# Review of a nanobody interface on an HPF/RaiA family protein

The target is an HPF/RaiA family ribosome-associated protein from Rhodocyclaceae. The site is hard because it mixes chemistries: greasy side chains on neighbouring strands sit among arginines and glutamates, with a basic helix alongside. A binder must bury the first without leaving the charges badly matched. Every structure and every outcome here is computed, not measured.

Target sequence: MKVEVQAKGLSAATFFRQHARKRMNVALGRFRDSVQTITVHLSDINGPRGGADKLCRIVVRLKNSSLVVIEELGDDIFKVIDKVADRVHQSVSRQVGRVNRAARGQHRTITQLQLLPEAV

Starting nanobody sequence: QVQLVESGGGLVQPGGSLRLSCVASGFTLDFLFHNWFRQAPGKEREFVAGVNGHDGRTYYADSVKGRFTVSRDDAKNTVYLQMNSLKPEDTGVYYCKRFDVQTFEDLWGQGTQVTVSS

In silico complex, binder last:
């Protein structure tokens, strides 16, 4: 799954890029058949002073040409990436689930009754 | 065509207040950050304040916390920056900014001048 990561104004960006790629693959891996491209932008919007100045923006293009765009700001780039990953998972899950259920219209009750889900 | 237009700048005395507006045209406000930046003469552009369109959280540079408030009015496609207790060091050109998902570039307004002087 293609994950492009751009980092501007961040020291030691290699670790942040690797973390972003890992988190996006985890967040979106089950939707790989629906996802066309994933672009992550990491930046520091205030320079060397601390505070909530680390920005993560993710742009997910779905194969049906829909876009999901999530941004988050915080003081710790790893935590900001994690929050964006959770939000993008939820947004893509809703979009893909909506399309799939509309196309099918129904679910199979018999299959649901015959199987007990495994523990998480 | 998509653009951002700032207004509300002017000359004000120290301790005064101004309210800046950033009107979006060609698109509706969305779930992205809408940010304010400023640039003093001879200095680089710096972040001032922003609002996250997804959850409405606001963020401020340390130099303006407690004095400035960012907000949005979706019905008017407008983002505001209320500036109170203004200081001479707040002088500069104020820009609003957002990411443009069609061009993958930042979209900047033209800027509005704020001058805080006796």

In the starting model, CDR1 residues L32 and F33 cover the target strand carrying V69, E71, E72 and L73. CDR2 places Y59 against target A52 and L73, while D55 forms a salt bridge with target R87 but also sits near the like-charged E72. CDR3 sets F99 on target R57 and V59, and D106 pairs with that same arginine. Framework F47 covers target I45 and N46. This design is the first baseline.

## 1. L32V

The L32V mutation trims a CDR1 side chain and is predicted to destabilize the complex. In the baseline, L32 packs against target V69 and E71. The variant has no reliably modelled pose, so its new contacts cannot be read. Valine's smaller side chain may fill this spot less well. The baseline stands.

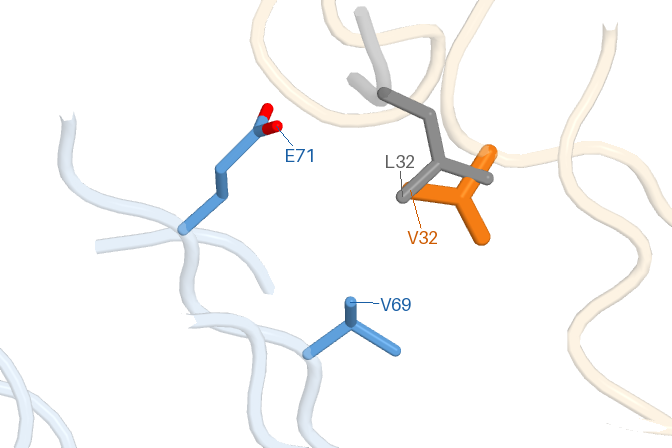
Close-up of L32V with target V69 and E71; the old side chain is gray, the new one orange and the target's residues blue. Here and below, any dashes link polar atoms that lie close in one sampled model; the text goes by what most predictions agree on, which may be fewer bonds.

## 2. F99I

F99I swaps a CDR3 aromatic for a branched aliphatic, and it is predicted to destabilize the complex. F99 rests on target R57 and V59. The model does not place the variant with confidence, but loss of the flat ring, which suits both an arginine and a valine, is a plausible cause. The baseline is unchanged.

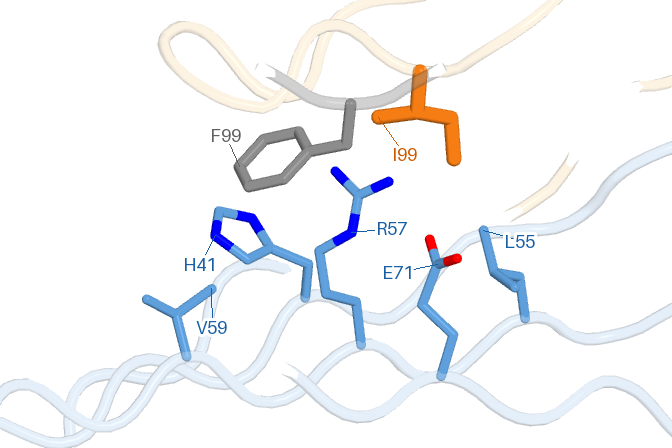
Close-up of F99I with target R57, V59 and nearby H41, L55 and E71.

## 3. Y59T

In CDR2, Y59T is predicted to destabilize the complex. Y59 does several jobs in the baseline: it packs on target A52 and L73, and its side chain hydrogen-bonds to E72 and to the backbone of L73. Threonine keeps a hydroxyl but is much smaller, so it probably cannot cover the same surface. The variant's own pose is too uncertain to check this, and the baseline remains.

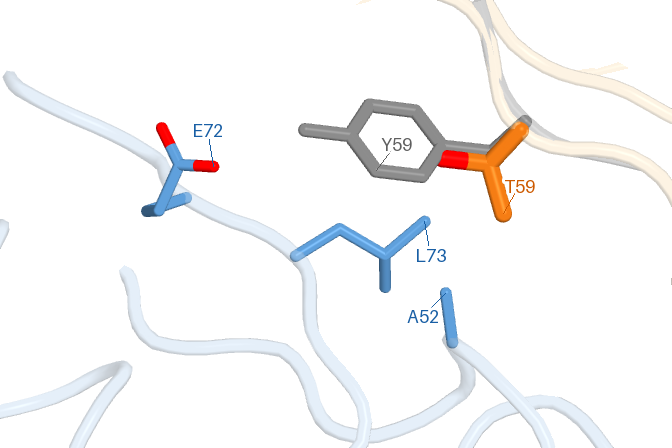
Close-up of Y59T, laid onto the earlier design's pose, with target A52, E72 and L73.

## 4. L32I/F99H

This variant joins L32I in CDR1 to F99H in CDR3, and the pair is predicted to destabilize the complex. L32 covers target V69 and E71; F99 covers R57 and V59. Histidine is more polar than phenylalanine, which may suit the valine less. With no dependable pose and two mutations together, neither can be blamed alone. The baseline holds.

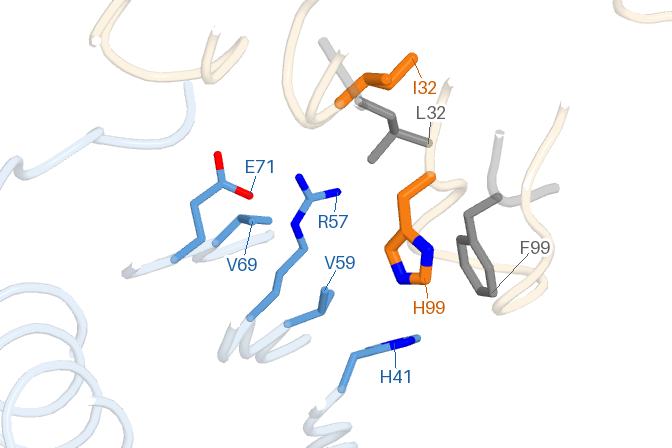
Close-up of L32I and F99H with target R57, V59, V69, E71 and nearby H41.

## 5. L32F

L32F, a single mutation to a larger side chain, is predicted to destabilize the complex. L32 sits on target V69 and E71, and the aromatic replacement yields no trustworthy placement there. Its bulk may be hard to accommodate. The baseline keeps L32.

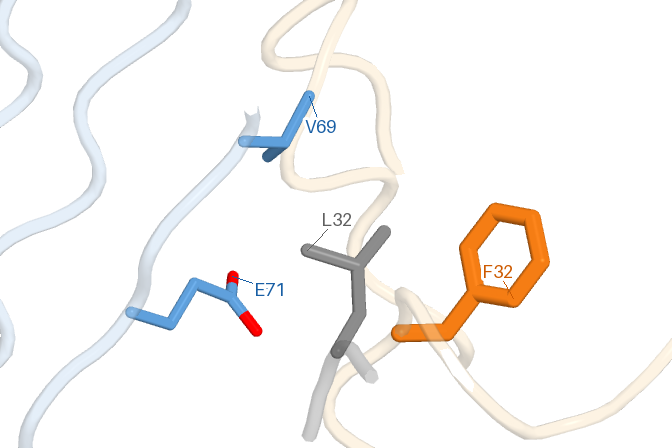
Close-up of L32F, laid onto the earlier design's pose, with target V69 and E71.

## 6. F31D/Y59V

F31D puts an acid in CDR1, and Y59V removes an aromatic from CDR2. Together they are predicted to stabilize the complex, and both carry forward. F31 has no steady target contact, whereas D31 forms a salt bridge with target R87, packs on I70 and shares a backbone-to-backbone hydrogen bond with E71. V59 still packs on A52 and L73 but loses the tyrosine's hydrogen bonds. The new charge pairing with R87 may help, though the whole pose shifts and the pair leaves the credit unassigned.

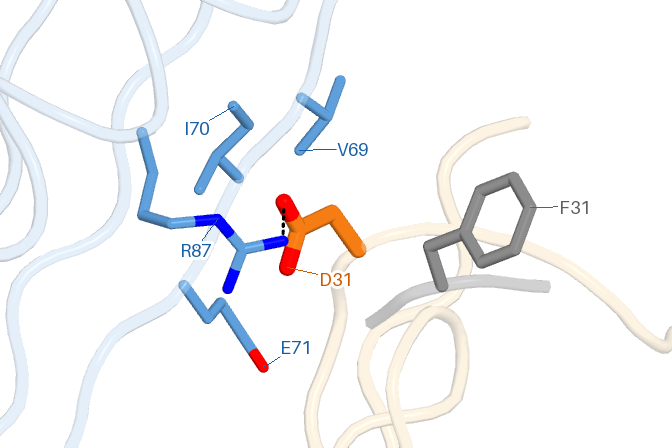
Close-up of F31D with target V69, I70, E71 and R87.

## 7. F33I/H54Y

F33I reshapes a CDR1 contact and H54Y adds an aromatic in CDR2. The pair is predicted to stabilize the complex, so the baseline now also has I33 and Y54. I33 keeps every contact of F33: packing on target E71, E72 and L73, and a hydrogen bond from its backbone to E71. H54 makes only fleeting contact with the target's helix, while Y54 packs on R87. That larger aromatic surface against an arginine is a likely contributor, but the two mutations are not separated.

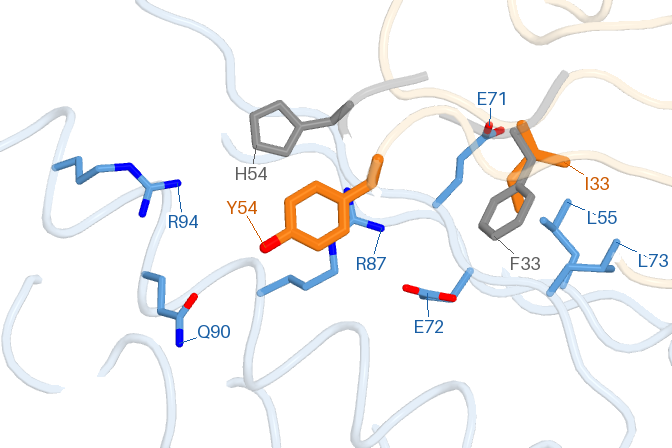
Close-up of F33I and H54Y with target E71, E72, L73, R87 and nearby L55, Q90 and R94.

## 8. V59Y

V59Y, made alone, returns tyrosine to CDR2 and is predicted to stabilize the complex. It becomes part of the baseline. Both side chains pack on target A52 and L73, but Y59 adds a hydrogen bond to E72. Elsewhere, D62 gains a hydrogen bond to the backbone of target G51, while F37 loses its packing on I45. Tyrosine's combination of ring and hydroxyl plausibly suits a spot where a greasy patch meets an acid.

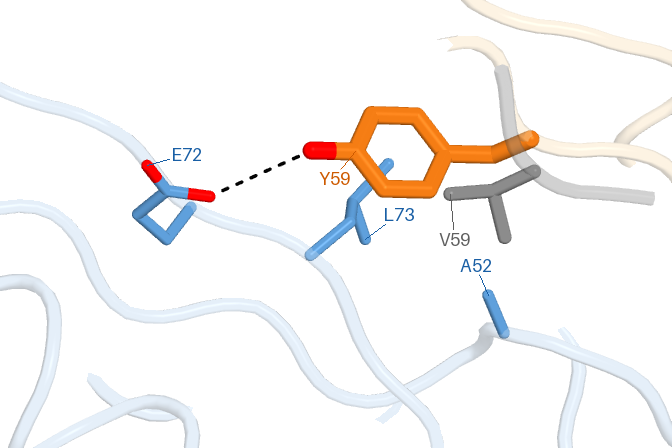
Close-up of V59Y with target A52, E72 and L73.

## 9. I33V/Y54Q

I33V shortens a CDR1 side chain, and Y54Q replaces a CDR2 aromatic with a polar amide. The pair is predicted to destabilize the complex strongly, so the baseline keeps I33 and Y54. V33 retains its backbone hydrogen bond to target E71 and its packing on E71 and L73, but loses contact with E72. Q54 still packs on R87. Reduced size at 33 may matter, yet these modest contact changes do not fully explain so large a loss.

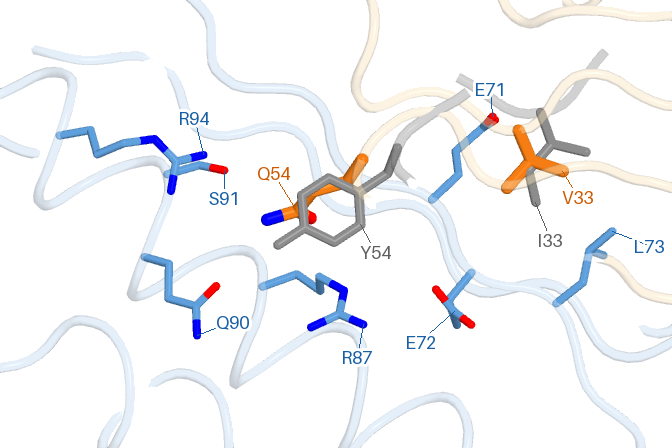
Close-up of I33V and Y54Q with target E71, E72, L73, R87 and nearby Q90, S91 and R94.

## 10. F99P/F104L

Both mutations, F99P and F104L, remove aromatics from CDR3, and together they are predicted to destabilize the complex strongly. In the baseline, F99 packs on target R57 and V69, and F104 on L67. P99 keeps R57 but exchanges V69 for E71; L104 moves to V59 and makes a backbone hydrogen bond to R57. Losing ring surface over the strands is a reasonable explanation, although the pair cannot be divided. The baseline stays.

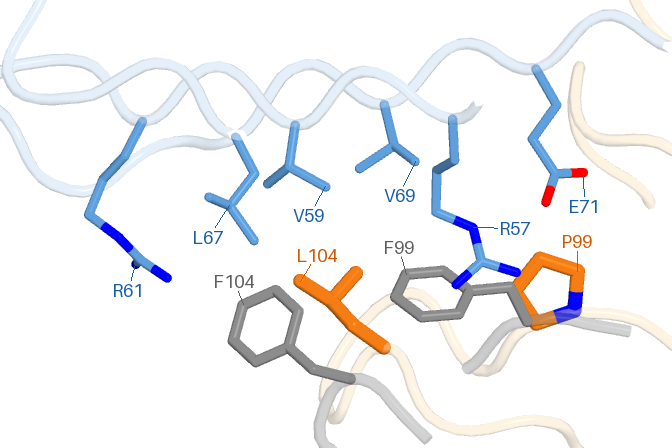
Close-up of F99P and F104L with target R57, V59, R61, L67, V69 and E71.

## 11. H34M/F99Y

H34M alters CDR1, and F99Y adds a hydroxyl to a CDR3 ring. The pair is predicted to stabilize the complex, and both mutations join the baseline. Residue 34 has no steady target contact before or after. Y99 packs on target R57, V59 and V69, where F99 reaches only R57 and V69. The wider coverage may help, but Y59 loses its hydrogen bond to E72 and D62 its bond to the G51 backbone. The contacts therefore give a mixed account, and H34M's share is unknown.

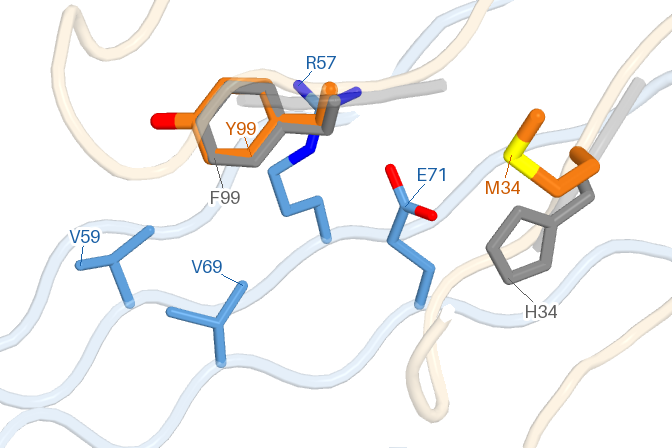
Close-up of H34M and F99Y with target R57, V59, V69 and E71.

## 12. L32F/Y59F

L32F enlarges a CDR1 side chain, and Y59F strips the hydroxyl from a CDR2 ring. This variant is predicted to destabilize the complex strongly. In the baseline, L32 packs on target V69 and E71, and Y59 on A52 and L73. The variant's placement is unreliable. The bulk of F32 is a possible cause, in keeping with the earlier L32F result, but the effect of Y59F stays unresolved. The baseline is retained.

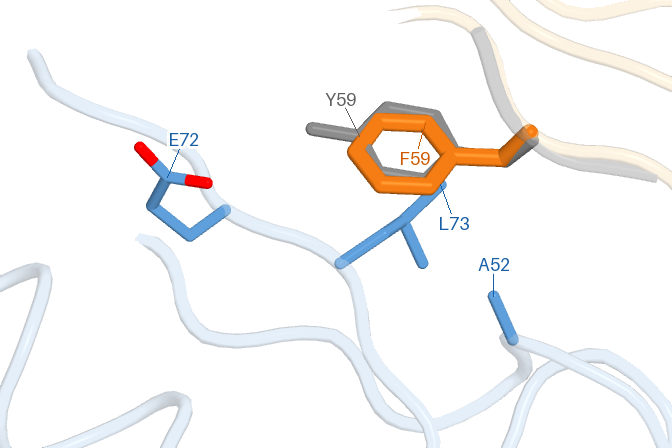
Close-up of Y59F, laid onto the earlier design's pose, with target A52, E72 and L73.

## 13. Y59W/Y99K

Y59W enlarges a CDR2 aromatic, while Y99K puts a positive charge in CDR3. Together they are predicted to destabilize the complex strongly. W59 still covers target A52 and L73. K99 gives up packing on R57, V59 and V69 for L55 and a backbone hydrogen bond to R57, and the pose shifts, with V101 leaving V69 and F104 leaving L67. Lysine beside the target's arginine is a likely problem, though W59 is not cleared. The baseline does not move.

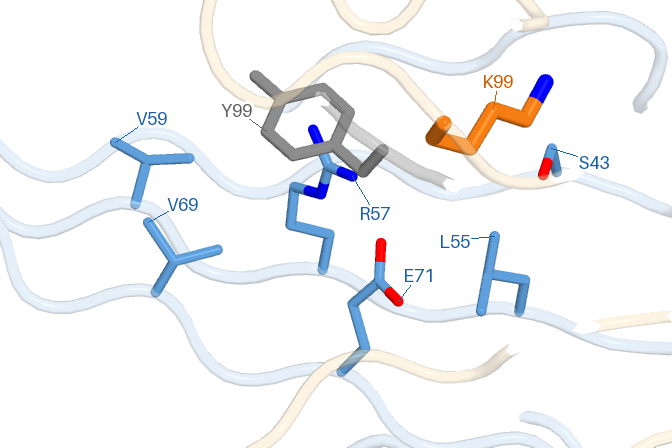
Close-up of Y99K with target R57, V59, V69 and nearby S43, L55 and E71.

## 14. Y99F/F104M

In CDR3, Y99F removes a hydroxyl and F104M replaces a ring with a flexible chain. The pair is predicted to leave stability about the same, and the baseline retains Y99 and F104. F99 keeps target R57 and V69 but loses V59, which M104 now covers in place of L67. Y59 regains its hydrogen bond to E72, and D62 its bond to the G51 backbone. These exchanges may roughly balance.

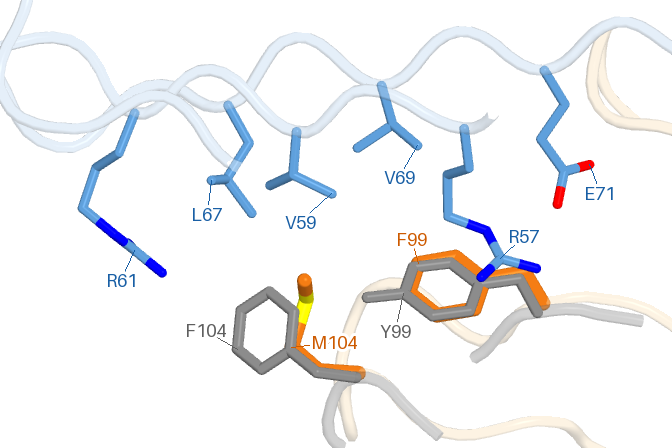
Close-up of Y99F and F104M with target R57, V59, R61, L67, V69 and E71.

## 15. I33E

I33E, a single charge introduced into CDR1, is predicted to destabilize the complex strongly. I33 packs on target E71, E72 and L73 and uses its backbone to hydrogen-bond to E71. No credible pose emerges for E33. Another acid beside two target glutamates probably brings repulsion while giving up greasy contact. The baseline keeps I33.

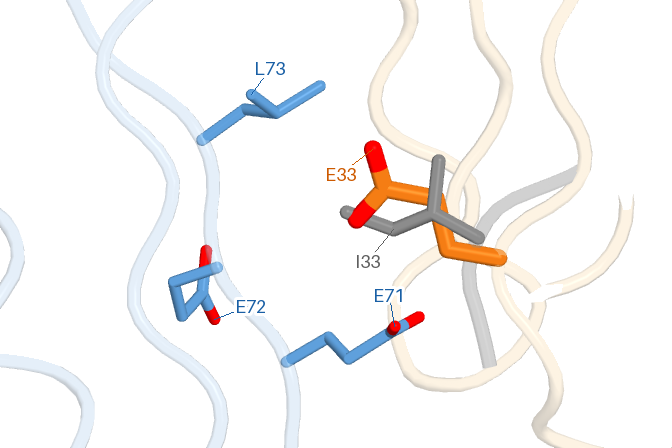
Close-up of I33E, laid onto the earlier design's pose, with target E71, E72 and L73.

## 16. Y99E/V101F

Y99E places an acid in CDR3, and V101F adds bulk nearby. The pair is predicted to destabilize the complex strongly. Y99 spans target R57, V59 and V69, and V101 also packs on V69. Glutamate could in principle attract R57, but it suits the two valines poorly. The modelled pose is not dependable, and the mutations are not separated. The baseline is unchanged.

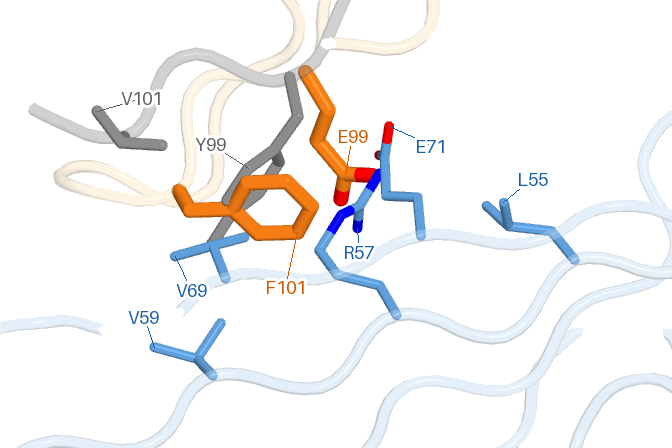
Close-up of Y99E and V101F, laid onto the earlier design's pose, with target R57, V59, V69 and nearby L55 and E71.

## The resulting design

The best design is the baseline from variant 11. Relative to the start it carries F31D, F33I, H34M, H54Y and F99Y, with tyrosine back at position 59. The full set is predicted to stabilize the complex strongly.

Final nanobody sequence: QVQLVESGGGLVQPGGSLRLSCVASGFTLDDLIMNWFRQAPGKEREFVAGVNGYDGRTYYADSVKGRFTVSRDDAKNTVYLQMNSLKPEDTGVYYCKRYDVQTFEDLWGQGTQVTVSS

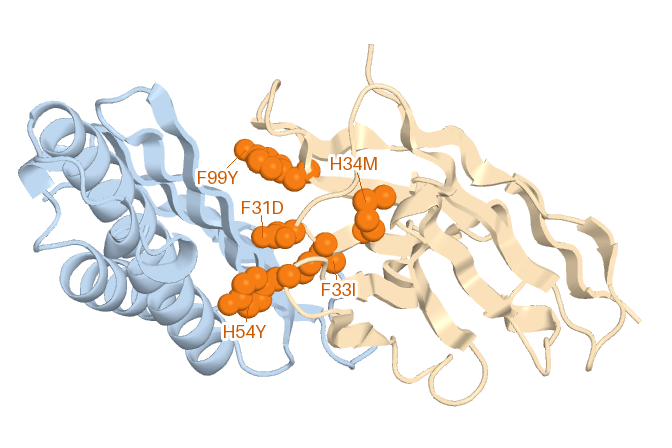
The whole final complex, with the target pale blue, the binder pale orange and the side chains that differ from the start shown as orange spheres.

## What this target wants from a binder

The predictions favor a greasy, well-fitted centre edged with matched charges. At binder position 32, facing target V69 and E71, leucine is the choice to keep: valine and phenylalanine each fare worse alone. Position 33 favors an uncharged, greasy side chain over E71, E72 and L73. Isoleucine serves well there, though its gain over phenylalanine came with H54Y; glutamate is to be avoided.

Position 59 favors tyrosine against A52 and L73. It beats threonine and valine in single changes, while phenylalanine and tryptophan were tried only in losing pairs. Position 99 favors a tyrosine or phenylalanine ring over R57, V59 and V69. Isoleucine does worse alone, and histidine, proline, lysine and glutamate all appear in losing pairs.

Around this centre, an acid at 31 and an aromatic at 54 are promising near R87, but each arrived with a partner, and the D31 salt bridge is not among the final model's steady contacts. D106 still pairs with target R57, and framework E46 with R49. The safest course is to preserve these pairings, avoid adding acids beside E71 and E72, and test the paired mutations singly.